# Editing a Nanobody Against a DnaJ Domain-Containing Protein

The target was a DnaJ domain-containing protein from *Artemisia annua*, possibly represented by a single domain.

Target sequence: MSGFIDHYSFLGLPSSEKGFKVSKEELTKAYRSKALELHPDKSLDDPNAVEDFQQLQESYKILKNKQTREAFHKELMFVLRTFPTTGILYSYE

Starting nanobody, numbered sequentially rather than by an antibody scheme: QVQLVESGGSLVQPGGSLRLSCAASGRDPIQFYNGWFRQAPGKEREFVAAINWSVGTTNYADSAKGRFTLSRDNTKNTVYLQMNSLKPDDTAVYYCAAPFLKGFGSGYYRYYYWGQGTQVTVSS

Here is the predicted structure of the unmutated complex.
């Protein structure tokens, strides 16, 4: 048992039930914007640039596909009910 | 990488008490938000308790209120769940969880992490 990534937050999109209403067009727009920002060629000083870009691609893949998006929503609903406070401060990694 | 390790689960009699521990390893000196959930065989995961350490607000599931208390030891980077007046219905694997933010580009993303769990069994 390990962890769960909020794929909406990786795309800079609202998490929660509002994320369920994000359209395919909005997903693509958010992905393209983040891809331009995070491209490894633009982040030569960032030791995590390649990993972050790869994670962005995976997050987009999960949200783009209907079945994986629905599975992700189930898990997201649980973690948001476990940690229900909007705007909470999180531990830094 | 941050790792959360739960411990302290055991077999106890109804009415007994246990203190569960959650130790963070790696570069996680103080968690701003921490929580516990549990899962019994054949049941869905159930929220137990959470605290926002920055403002000191706590949230306990109805099943835990008045019996369970969160606390921490900043010198050991450890969070505790004190469980009193235990009942057979409290039997489950207990997981310590935390939300994390990680920076990327000009923003942050959220993830949630939990350990392997610790078994609590309340039986006569």
């Amino acid at each position: 048992m390990s962890g769960f990534i909020d794929h909406y937050s990786f795309l800079g999109l609202p998490s929660s039930e509002k994320g369920f209403k994000v359209s395919k067009e909005e997903l693509t727009k958010a992905y393209r914007s983040k891809a331009l920002e995070l491209h490894p060629d633009k982040s030569l000083d960032d030791p995590n640039a390649v990993e972050d870009f790869q994670q962005l691609q995976e997050s987009y893949k999960i949200l783009k596909n209907k079945q994986t998006r629905e599975a992700f929503h189930k898990e997201l609903m649980f973690v948001l009910r476990t940690f229900p406070t909007t705007g909470i401060l999180y531990s830094y990694e | 990488q941050v790792q959360l390790v739960e411990s302290g689960g055991s077999l106890v009699q109804p009415g007994g008490s246990l203190r569960l521990s959650c130790a963070a390893s790696g570069r996680d000196p103080i968690q701003f938000y921490n929580g516990w959930f549990r899962q019994a065989p054949g049941k869905e995961r159930e929220f137990v308790a959470a605290i926002n350490w920055s403002v000191g607000t706590t949230n306990y599931a109805d099943s835990a209120k008045g019996r369970f208390t969160l606390s921490r030891d900043n010198t050991k980077n450890t969070v505790y769940l004190q469980m009193n007046s235990l009942k057979p219905d409290d039997t489950a694997v207990y997981y310590c969880a935390a939300p994390f933010l990680k920076g990327f580009g000009s923003g942050y993303y959220r993830y949630y992490y939990w350990g392997q769990g610790t078994q609590v069994t309340v039986s006569s």

All structures and binding changes described here were predicted by computer, not measured.

## 1. Position 50 in CDR2

The first variant had proline in place of the nanobody's Ala50, which only grazed the target's Thr82. It ranked worse than the starting sequence, which remained the working design. No reliable binding pose emerged. Proline restricts the backbone and lacks an amide hydrogen, so it may have distorted the strand leading into CDR2.

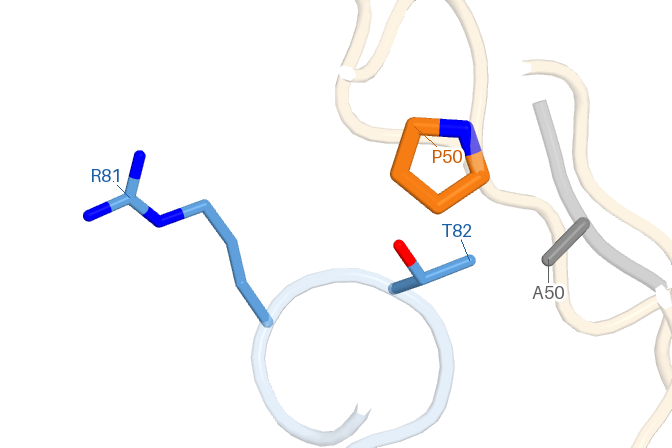
Proline in place of Ala50 near target Arg81 and Thr82, with the old side chain gray, the new one orange and target residues blue. Each close-up shows one of several predicted models, with close polar atoms joined by dashes; the text goes by what most predictions agree on, which may be fewer bonds.

## 2. Position 101 in CDR3

Aspartate was tried in place of Leu101, which lay against the target's Tyr90 and shared a backbone hydrogen bond with its Ser91. Predicted binding was far weaker, and the complex could not be modelled with confidence. A short, charged side chain was probably a poor partner for the aromatic ring that leucine had covered.

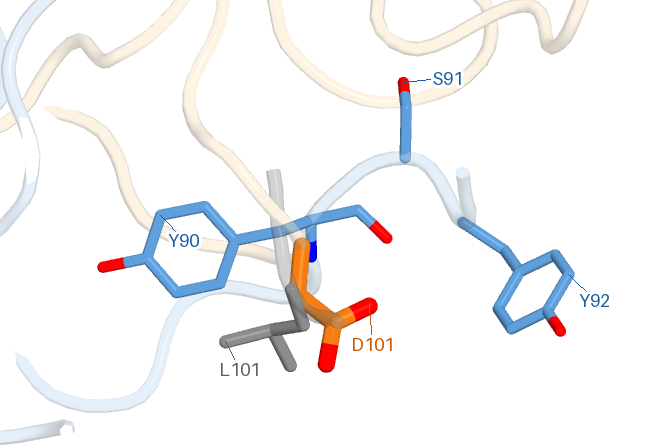
Aspartate in place of Leu101, overlaid on the earlier design's pose, with target Tyr90, Ser91 and Tyr92.

## 3. Position 32 in CDR1

This variant carried histidine in place of Phe32, whose ring rested on the target's Leu89. The edit was predicted to improve binding, and it entered the working design.

The smaller, more polar ring still touched Leu89. Elsewhere, the nanobody's Leu101 gained a backbone hydrogen bond with target Glu93, and its Phe104 reached target Asp52. Histidine may have let CDR3 settle differently, though its own contacts did not explain the gain.

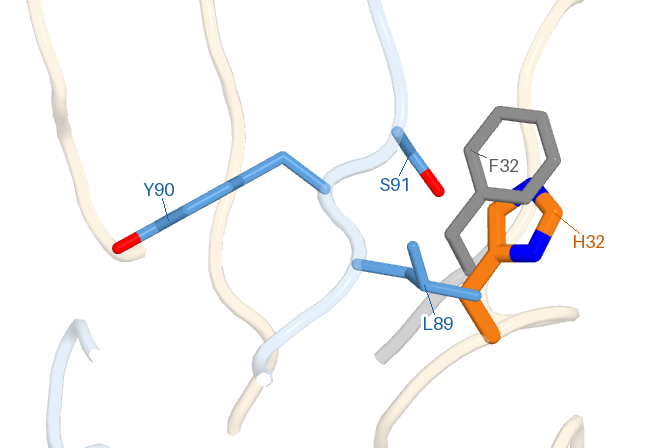
Histidine in place of Phe32, with target Leu89, Tyr90 and Ser91.

## 4. Position 112 in CDR3

Next came tryptophan in place of Tyr112. The tyrosine sat among the target's Phe4, Val79, Phe83 and Tyr90, its backbone hydrogen-bonded to Phe4. The variant ranked worse and was set aside.

Tryptophan kept the backbone bond and reached target Asp6, Leu76 and Leu80, but lost Tyr90. The larger ring probably fitted this hydrophobic pocket less well, despite touching more of it.

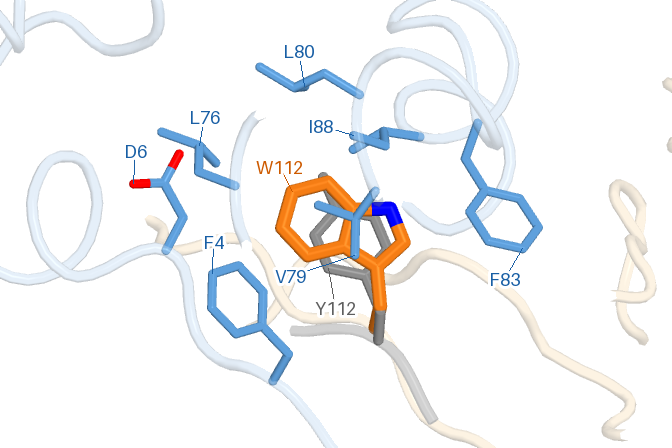
Tryptophan in place of Tyr112, with target residues including Phe4, Leu76, Val79, Leu80 and Phe83.

## 5. Position 110 in CDR3

Lysine was put in place of Arg110. The arginine formed a salt bridge with the target's Asp6, hydrogen-bonded to its Ser15 and lay against its Thr85 and Tyr90, while the backbone bonded to Asp6 and Ser9. The edit was predicted to impair binding severely.

Only the backbone bonds survived. Positive charge alone seemed insufficient, probably because lysine lacks the broad, flat guanidinium group that lets arginine engage several partners at once.

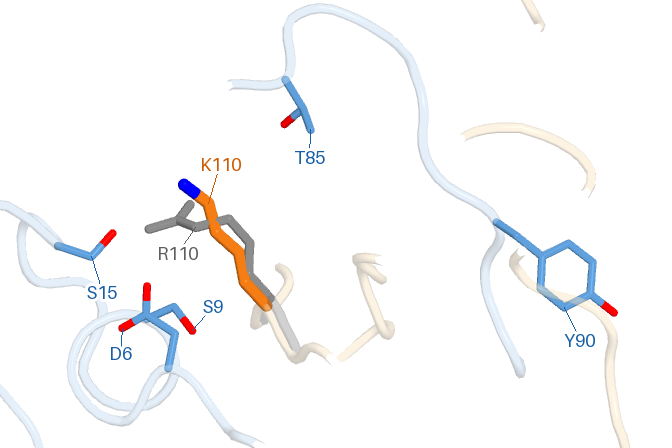
Lysine in place of Arg110, with target Asp6, Ser9, Ser15, Thr85 and Tyr90.

## 6. Position 106 in CDR3

This variant had arginine in place of Ser106, which hydrogen-bonded to the target's Glu37 through both side chain and backbone. Predicted binding was weaker, so serine stayed.

Arginine kept the backbone bond and leaned against Glu37, but formed no salt bridge to replace the hydroxyl's bond. The nanobody also lost contacts with target Leu89 and Ser91. The long side chain was probably ill suited to so close a partner.

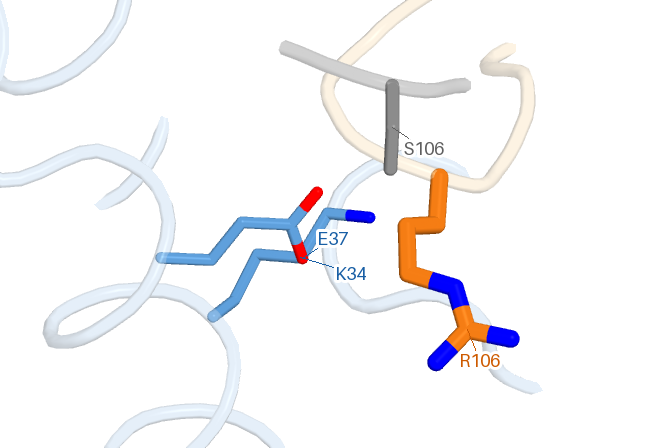
Arginine in place of Ser106, with target Lys34 and Glu37.

## 7. Position 110 in CDR3

Histidine was tested in place of Arg110, the salt-bridge partner of the target's Asp6. This variant ranked far below the working design.

Histidine kept the backbone bonds and touched target Leu89, but the salt bridge, the Ser15 bond and the Thr85 and Tyr90 contacts disappeared. The nanobody's Pro29 and Leu101 also lost their bonds to target Ser91. Short and mostly uncharged, histidine presumably could not span arginine's network.

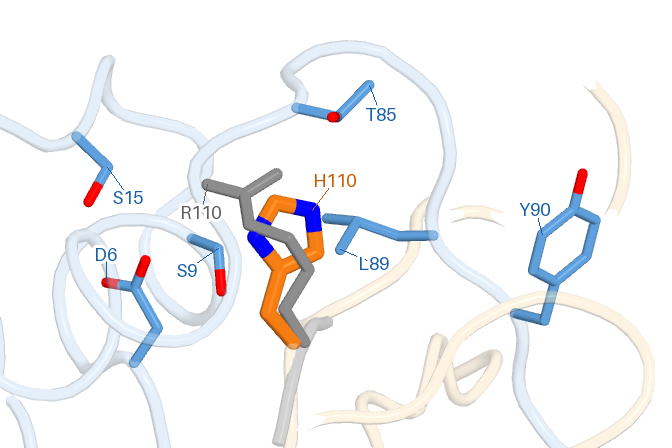
Histidine in place of Arg110, with target residues including Asp6, Ser15 and Leu89.

## 8. Position 104 in CDR3

The edit was glycine in place of Phe104, which nestled among the target's Phe10, Lys34, Leu38 and Asp52. It was predicted to diminish binding sharply, and no dependable pose was found. Removing the side chain probably left Phe10 and Leu38 without hydrophobic cover, and may have loosened the loop.

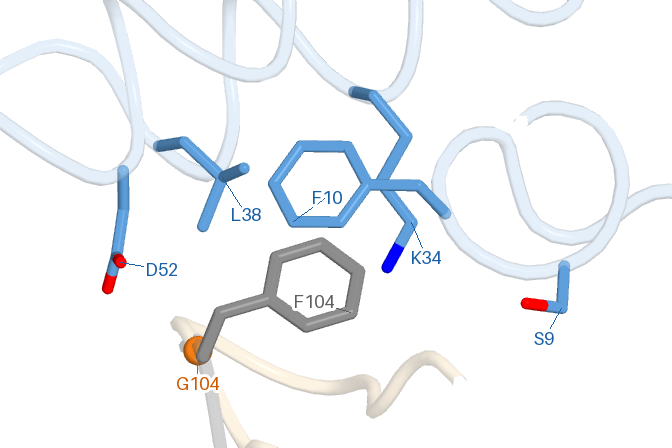
Glycine in place of Phe104, with target Ser9, Phe10, Lys34, Leu38 and Asp52.

## 9. Position 109 in CDR3

Here histidine stood in place of Tyr109, whose ring lay across the target's Ile5, Ser9 and Phe10. Predicted binding was much weaker, with the nanobody's placement left uncertain. The smaller, more polar ring was probably inadequate for this largely hydrophobic patch.

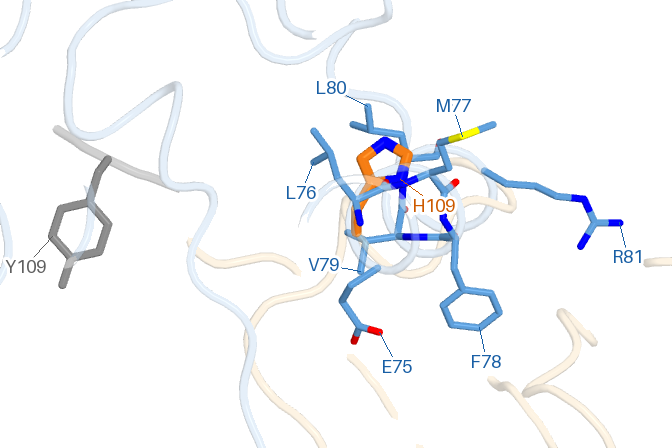
Histidine in place of Tyr109, overlaid on the earlier design's pose, with target residues Glu75 through Arg81.

## 10. Position 28 in CDR1

Phenylalanine was introduced in place of Asp28, which only brushed the target's Ser91. The edit was predicted to impair binding and was not kept.

The new ring met target Tyr92 and Glu93, but the nanobody's Arg110 lost its bond to target Ser15, and its Pro99 left target Ile88. Added contact at the rim may have come at the expense of more central interactions.

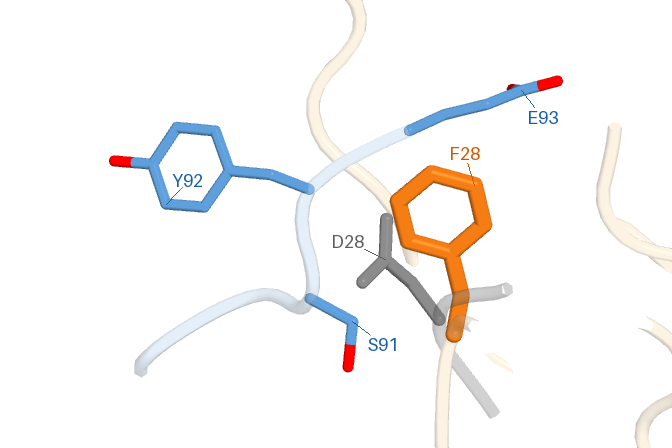
Phenylalanine in place of Asp28, with target Ser91, Tyr92 and Glu93.

## 11. Position 110 in CDR3

This variant had methionine in place of Arg110, whose side chain linked the target's Asp6 and Ser15. It ranked far worse.

Methionine preserved the backbone bonds and touched target Asp6, Ile88 and Leu89, but could supply neither the salt bridge nor the Ser15 bond. Nonpolar contact apparently could not replace arginine's polar interactions.

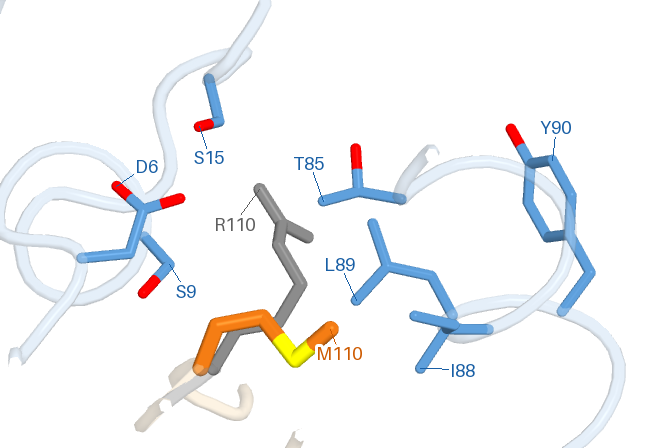
Methionine in place of Arg110, with target residues including Asp6, Ser15, Ile88 and Leu89.

## 12. Position 112 in CDR3

Isoleucine was tried in place of Tyr112, the occupant of the pocket lined by target Phe4, Val79, Phe83 and Tyr90. Predicted binding was far weaker, and no convincing pose emerged. Hydrophobicity alone seemed insufficient, perhaps because a short, branched side chain could not match the reach and flat face of tyrosine.

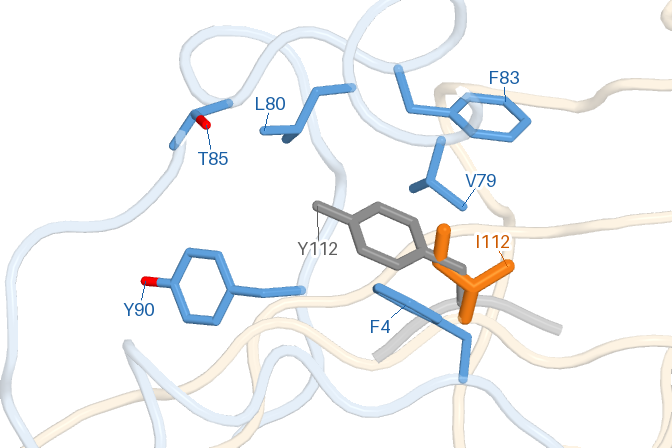
Isoleucine in place of Tyr112, with target residues including Phe4, Val79, Phe83 and Tyr90.

## 13. Position 104 in CDR3

The next edit put valine in place of Phe104, which touched the target's Phe10, Lys34, Leu38 and Asp52. It was predicted to boost binding, and it joined His32 in the working design.

Valine gave up Lys34 but kept the other partners, while the nanobody's His32 gained contact with target Tyr90. Together with the glycine result, this suggested that the site needed a hydrophobic side chain, but that a compact one fitted more comfortably than a ring.

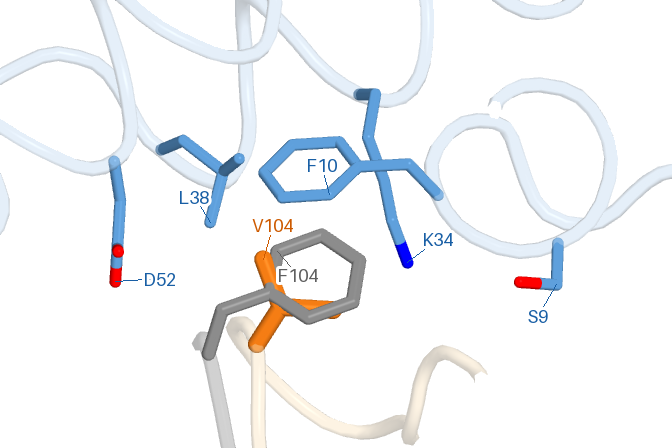
Valine in place of Phe104, with target Ser9, Phe10, Lys34, Leu38 and Asp52.

## 14. Position 110 in CDR3

Lysine in place of Arg110 was tested again, now alongside Val104. Arginine still contacted the target's Asp6, Ser9, Ser15, Thr85 and Tyr90. The variant ranked far below the updated working design.

This time lysine retained the Ser15 bond as well as the backbone bonds, yet it lost the salt bridge and the Thr85 and Tyr90 contacts. Every replacement at this position had broken the Asp6 salt bridge, making it a likely contributor to arginine's advantage.

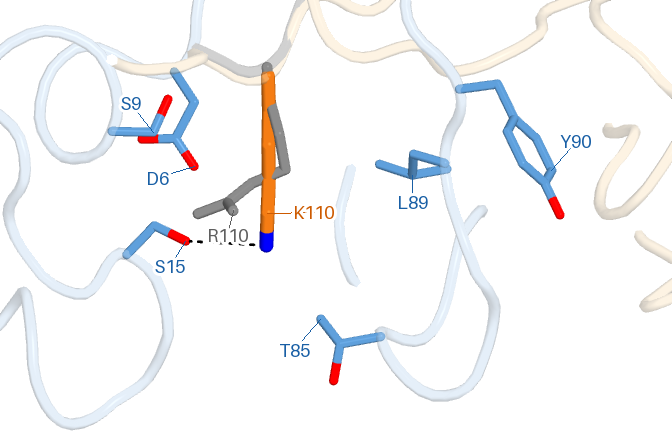
Lysine in place of Arg110, with target residues including Asp6, Ser15, Thr85 and Tyr90.

## 15. Position 112 in CDR3

Tryptophan in place of Tyr112 was also revisited alongside Val104. The tyrosine filled the same pocket and now hydrogen-bonded to the target's Tyr90 as well. The edit was predicted to impair binding greatly.

Tryptophan reached target Leu80 but lost all contact with Tyr90, as did the nanobody's Pro99. The penalty may have exceeded the earlier one because there was now a hydrogen bond to lose.

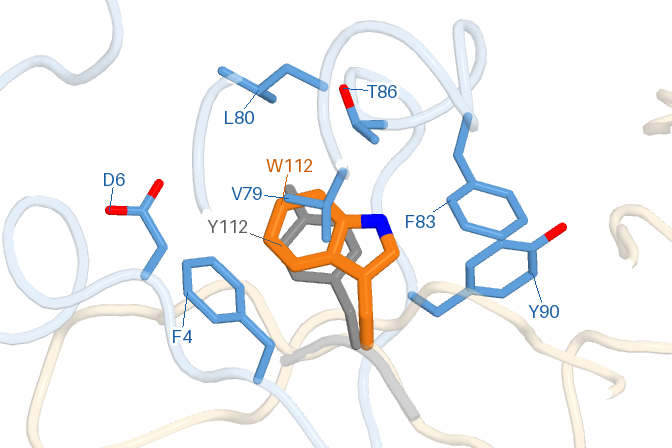
Tryptophan in place of Tyr112, with target residues including Phe4, Val79, Leu80, Phe83 and Tyr90.

## 16. Position 33 in CDR1

Arginine was put in place of Tyr33, which rested against the target's Phe83 and Ile88 and hydrogen-bonded to the backbone of its Thr82. Predicted binding was much weaker, and the pose could not be assigned reliably. A flexible, charged side chain probably suited these hydrophobic neighbors poorly.

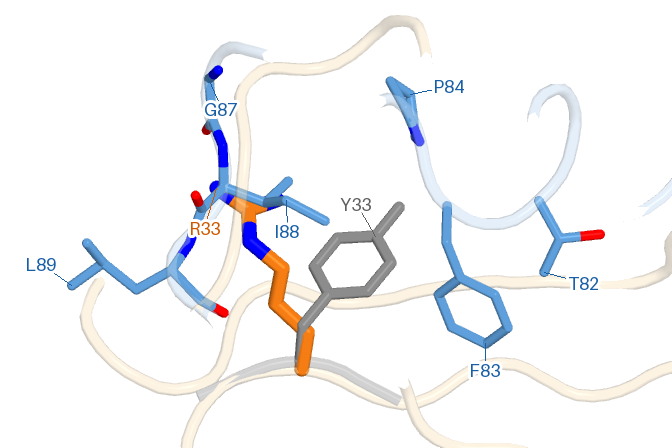
Arginine in place of Tyr33, overlaid on the earlier design's pose, with target residues including Thr82, Phe83 and Ile88.

## The final design

The best design carried histidine in place of Phe32 and valine in place of Phe104. It ranked far better than the starting nanobody, and its predicted interface was of moderate confidence.

Final sequence: QVQLVESGGSLVQPGGSLRLSCAASGRDPIQHYNGWFRQAPGKEREFVAAINWSVGTTNYADSAKGRFTLSRDNTKNTVYLQMNSLKPDDTAVYYCAAPFLKGVGSGYYRYYYWGQGTQVTVSS

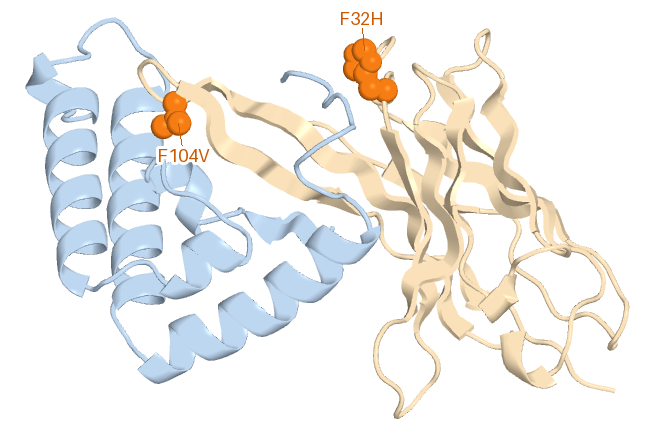
The whole final complex, with the target pale blue, the nanobody pale orange and the side chains that differ from the start as orange spheres.

## What this target wants from a binder

The predictions favored an interface carried mainly by CDR3. They called for arginine at nanobody position 110 to engage target Asp6 and Ser15, tyrosine at 109 over target Ile5 and Phe10, and tyrosine at 112 among target Phe4, Val79, Phe83 and Tyr90. Position 104 did best with a compact hydrophobic side chain against target Phe10 and Leu38, and 106 with a small hydroxyl group beside target Glu37. The nanobody's Leu101, Tyr33 and His32 covered the target's hydrophobic residues from Phe83 to Tyr90, with histidine preferred over phenylalanine at 32.

The predictions disfavored charge at nanobody positions 33 and 101, proline at 50, glycine at 104 and added bulk at 28, 106 or 112. They also weighed against smaller substitutes for Tyr109 and Tyr112, and against every tested replacement for Arg110, even lysine.